Researcher: What surface does our nanobody cover on this SH3b domain-containing protein from Paracoccaceae?

The target sequence is: MRPHFAALLALMIATGCSAGSGAVVKGAGPDDLLKLREGPGLDRKIIIGLPDGTRLTRQNCVTTNGKVWCKVFLTDKPGVSGYVSADYLAHR

The starting binder is: QVQLVESGGALVQPGGSLRLSCAASGFDIGRYYMRWYRQAPGKEREWVAGMLGLIDKTSYEDSVKGRFTISRDDARNTVYLQMNSLKPEDTAVYYCNVFVDEIYWGQGTQVTVSS

Modeller: It covers target loop residues P30, D31 and L33, a largely hydrophobic stretch from I46 to G53, and a loop bearing D76. Numbering runs sequentially along each chain, without an antibody scheme. Every structure, gain, loss and tie here is estimated by computation, not measured. Each candidate is compared with the parent, the best design so far.

Researcher: Take Y32W, L54Q and I55R together. Binder Y32 grazes target I48, binder L54 grazes target I48 and K77, and binder I55 rests on target D76.

Modeller: The predicted effect is strongly negative, with no reliable binding pose. Making two greasy CDR2 side chains polar may be costly, but the edits cannot be separated.

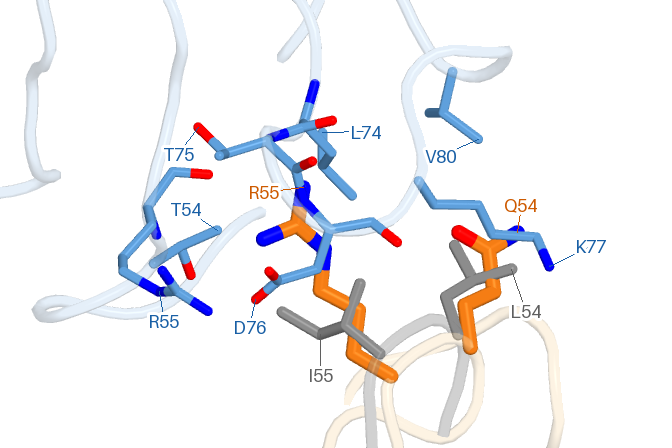
I55R and L54Q overlaid on the parent's pose near target L74, D76 and K77, with old side chains gray, new ones orange and target residues blue. The close-ups each come from a single predicted structure, whose polar contacts are dashed; the text counts only contacts that most of the models share.

Researcher: What about Y33T with K57G? Binder Y33 lies against target L33 and P51, and binder K57 against target G53.

Modeller: This is expected to be a much weaker binder, and its placement is uncertain. Threonine probably cannot replace the ring's broad contact, while glycine removes a side chain altogether.

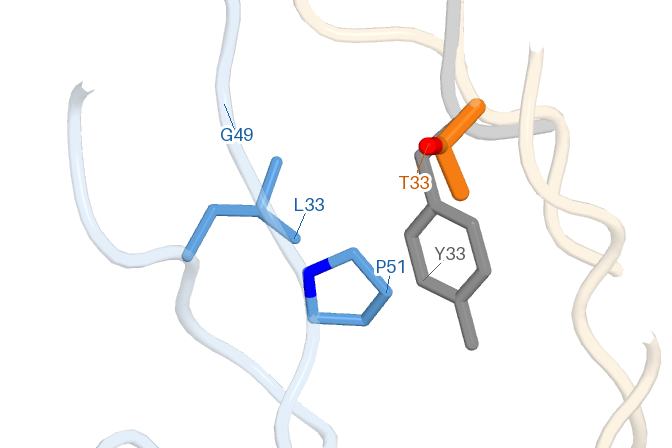
Y33T overlaid on the parent's pose near target L33 and P51.

Researcher: And K57L alone, replacing that lysine on target G53?

Modeller: The predicted effect is positive, so this becomes the parent. Leucine only brushes target P51 through T54, but binder L52 now settles on target P51 and binder I55 on target T54. Shedding a charge may let CDR2 sit closer.

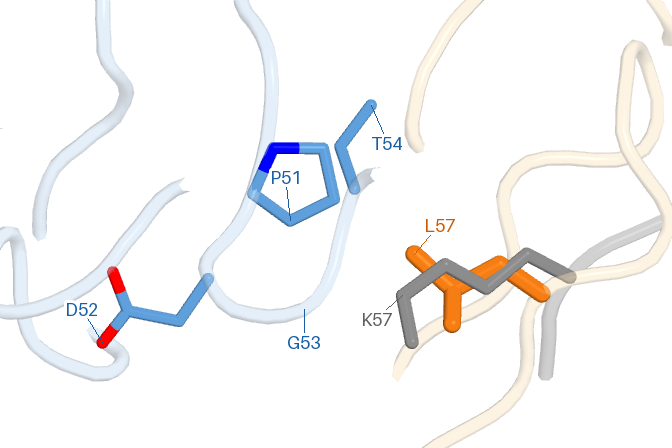
K57L beside target P51, D52, G53 and T54.

Researcher: Consider Y32F, L52F and F99L. Binder Y32 skims target I48, binder L52 meets target P51, and binder F99 covers target L33, K35 and I46.

Modeller: The predicted effect is neutral, and the parent stays. Both new rings reach target I48, with binder F52 adding target L50. However, binder L99 loses target I46, and hydrogen bonds vanish from binder R35 to target P30's backbone and from binder Y37 to target D31. Gains and losses may cancel.

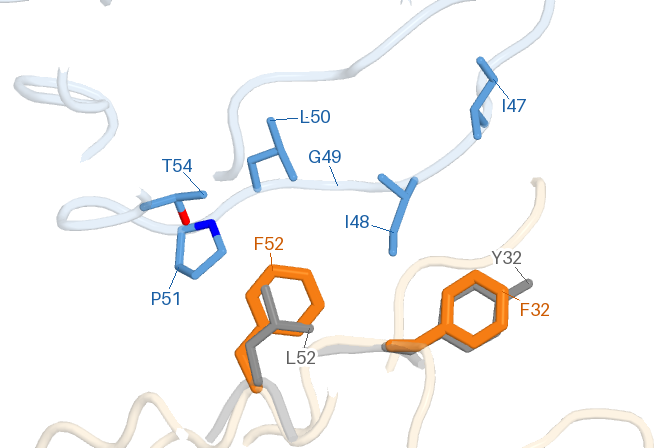
L52F and Y32F near target I48, L50 and P51.

Researcher: How does Y33D fare, replacing the ring on target L33 and P51?

Modeller: It is expected to be a far weaker binder, with no dependable pose. This single edit shows that the position matters. Leucine and proline offer nonpolar surfaces, which likely suit a ring much better than a short, charged group.

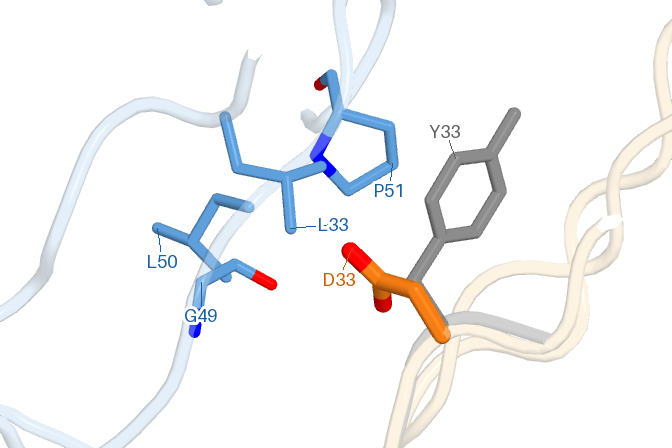
Y33D overlaid on the parent's pose near target L33 and P51.

Researcher: Suppose Y33S changes that same ring, while L57E replaces the leucine brushing target P51 through T54.

Modeller: The predicted effect is sharply negative, and no convincing complex forms. Serine probably leaves the ring's space empty, and glutamate could be repelled by target D52, though neither is tested alone.

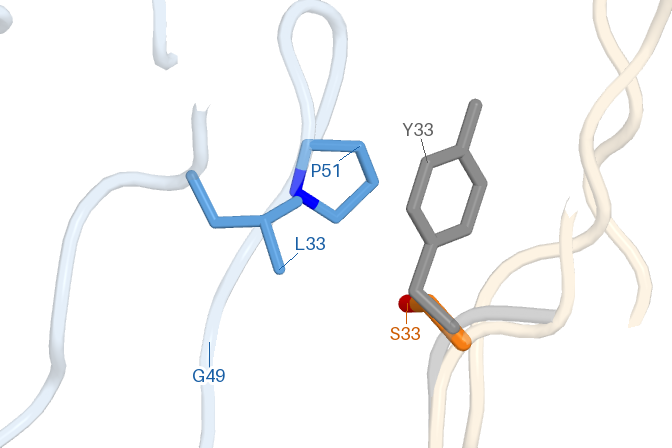
Y33S overlaid on the parent's pose near target L33 and P51.

Researcher: What of R35S with I55D? Binder R35 hydrogen-bonds to target P30's backbone, and binder I55 touches target T54 and D76.

Modeller: Expect a much weaker binder, without a trustworthy pose. Serine is probably too short for that bond, and aspartate would put like charges together at target D76. Either could be responsible.

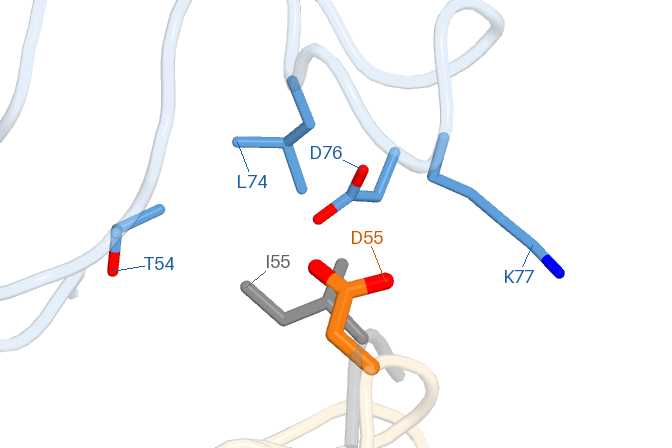
I55D overlaid on the parent's pose near target T54 and D76.

Researcher: Take R31I and T58I. Binder R31 grazes target I48, and binder T58 makes no lasting target contact.

Modeller: This is expected to be a stronger binder, and both edits carry forward. The isoleucines touch the target no more than their predecessors. Nearby, binder Y32 now rests on target I48, and binder L57 takes over target T54 from binder I55. The benefit may come from subtly repositioned loops.

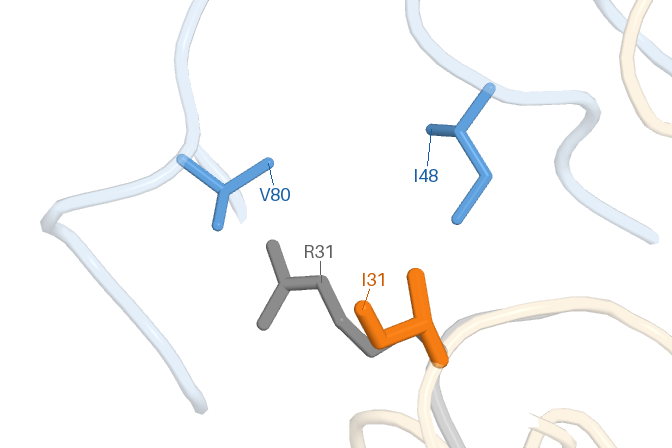
R31I near target I48 and V80.

Researcher: How about D28T, I29V and I55V? Binder D28 and I29 have no stable target contacts, while binder I55 leans on target D76.

Modeller: The predicted effect is positive, and this is the new parent. Binder V55 keeps target D76, and the other two remain out of contact. The contacts do not explain the gain.

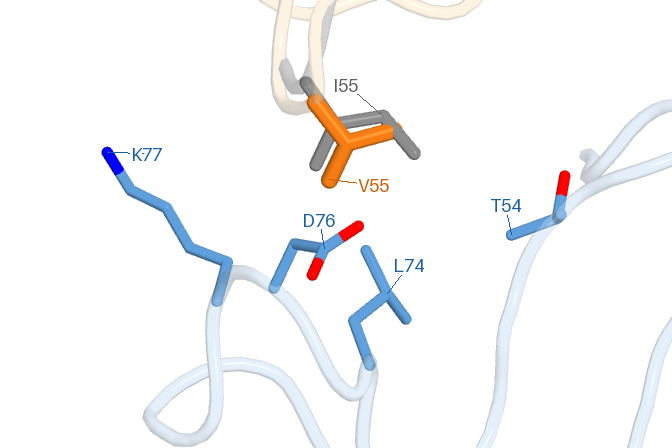
I55V near target L74, D76 and K77.

Researcher: And Y33V with L54E? Binder Y33 still covers target L33 and P51, and binder L54 now sits against target L74 and K77.

Modeller: A large negative effect is predicted, with no settled pose, so the parent stands. Valine is hydrophobic but perhaps too small. Glutamate might pair with target K77, yet would be a poor neighbor for target L74.

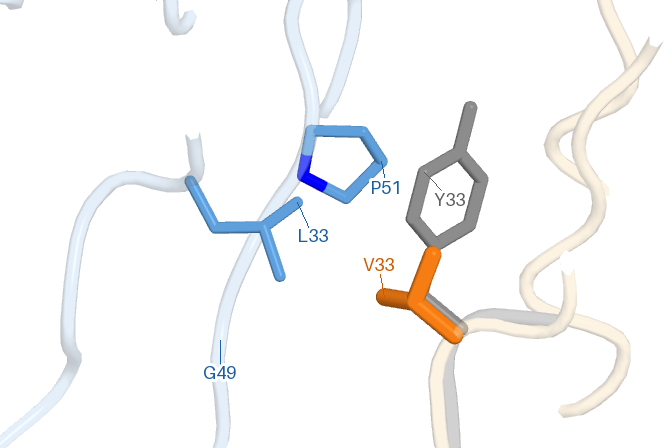
Y33V overlaid on the parent's pose near target L33 and P51.

Researcher: Consider L54S and L57V. Binder L54 touches target L74 and K77, and binder L57 touches target G53 and T54.

Modeller: This candidate is expected to be a far weaker binder, and its position is unresolved. Both edits shorten leucines, plausibly removing too much of CDR2's nonpolar surface.

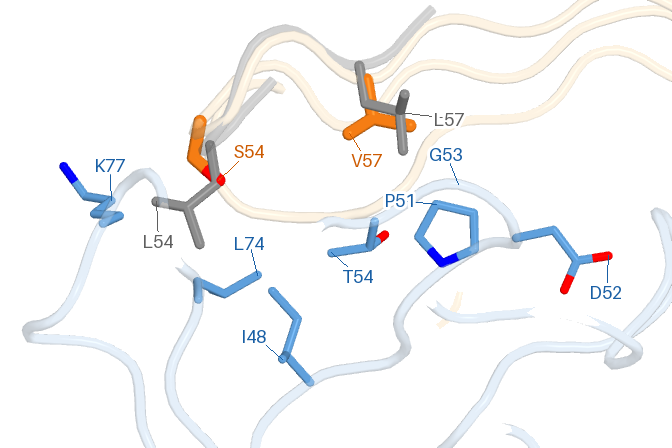
L57V and L54S near target G53, T54, L74 and K77.

Researcher: What does L54I do alone, at that contact with target L74 and K77?

Modeller: Predicted binding is about unchanged, so the parent remains. Isoleucine keeps target K77 but loses target L74. A similarly sized hydrophobic group seems sufficient, perhaps by lying along the lysine's carbon chain.

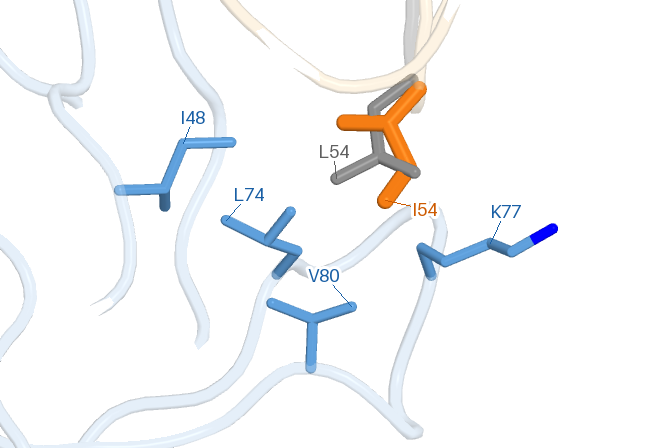
L54I near target L74 and K77.

Researcher: Take Y33K, L52V and F99Y. Binder Y33 meets target L33 and P51, binder L52 shares that proline, and binder F99 spans target L33, K35 and I46.

Modeller: The predicted effect is heavily negative, and no credible pose emerges. Lysine on the nonpolar patch is a likely culprit, given the other ring replacements there, but the shorter valine or added hydroxyl could contribute.

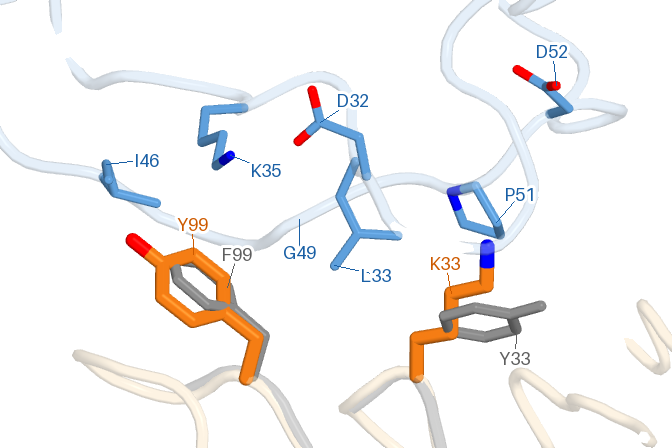
F99Y and Y33K overlaid on the parent's pose near target L33, K35, I46 and P51.

Researcher: What about I31F, Y32G and L57I? Binder I31 skims target I48, binder Y32 rests on it, and binder L57 contacts target G53 and T54.

Modeller: It is expected to be a much weaker binder. Binder F31 still only skims target I48, binder G32 loses contact, and binder I57 trades target G53 for P51. Removing the ring may both uncover target I48 and loosen CDR1, though that edit is not isolated.

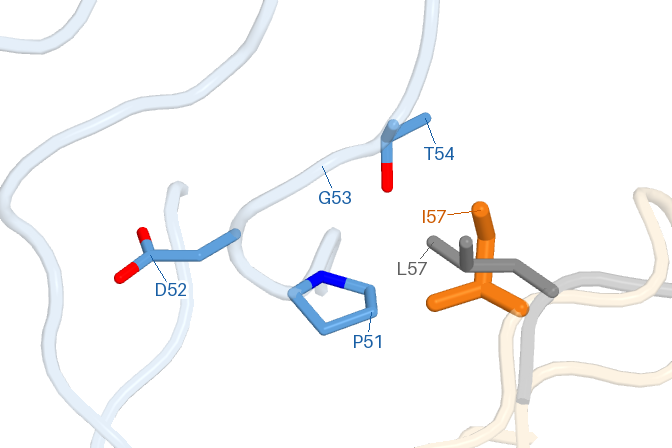
L57I near target P51, G53 and T54.

Researcher: And L52M with L57Q? Binder L52 lies on target P51, and binder L57 on target G53 and T54.

Modeller: The predicted effect is negative, despite new contacts. Binder M52 adds target I48, binder V55 reaches target L74, and binder Q57 hydrogen-bonds to target T54 and the backbone of target D52. Those bonds may not repay the cost of stripping water from glutamine, or methionine's flexibility may be unfavorable.

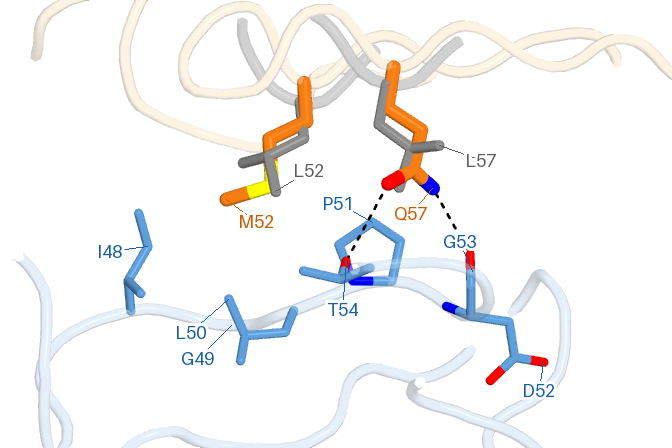
L57Q and L52M near target I48, P51, D52 and T54.

Researcher: Consider Y32W, Y33F and L54I. Binder Y32 touches target I48, binder Y33 target L33 and P51, and binder L54 target L74 and K77.

Modeller: This is expected to be a weaker binder. Both rings keep their partners, while binder I54 loses target L74. Since L54I alone is neutral, tryptophan's bulk or the missing tyrosine hydroxyl may be responsible, but the contacts do not say which.

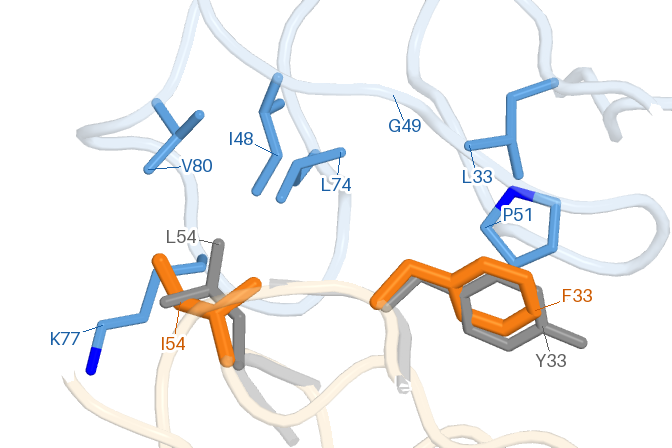
L54I and Y33F near target L33, P51, L74 and K77.

Researcher: Which design comes out best?

Modeller: The parent carrying D28T, I29V, R31I, I55V, K57L and T58I. It is expected to be a much stronger binder than the start, with a confidently modelled interface.

Its sequence is: QVQLVESGGALVQPGGSLRLSCAASGFTVGIYYMRWYRQAPGKEREWVAGMLGLVDLISYEDSVKGRFTISRDDARNTVYLQMNSLKPEDTAVYYCNVFVDEIYWGQGTQVTVSS

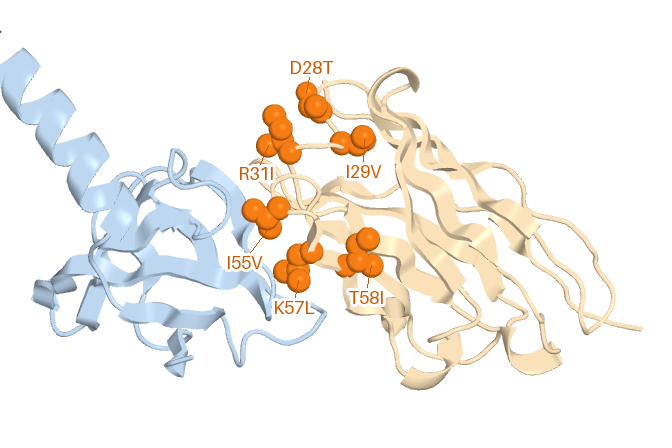
The final complex, with the target pale blue, the binder pale orange and side chains that differ from the start as orange spheres.

Researcher: What does this target want from a binder?

Modeller: The predictions favor aromatic rings over its hydrophobic surface: binder Y33 on target L33 and P51, binder Y32 on target I48, and binder F99 across target L33, K35 and I46. Position 33 has the clearest evidence, since every candidate lacking a ring there loses its pose.

In CDR2 they favor uncharged, aliphatic side chains: binder L52 on target P51, leucine or isoleucine at binder position 54 against target K77, binder V55 on target D76, and binder L57 over target G53 and T54. Binder R35, Y37 and W47 hold the target's P30–D31 loop through hydrogen bonds and ring contact, though their individual contributions are untested.

They argue against shrinking the rings to small side chains or putting charged or polar groups at binder positions 54, 55 and 57, although much of that evidence comes from combined edits. Extra contacts alone do not ensure stronger predicted binding.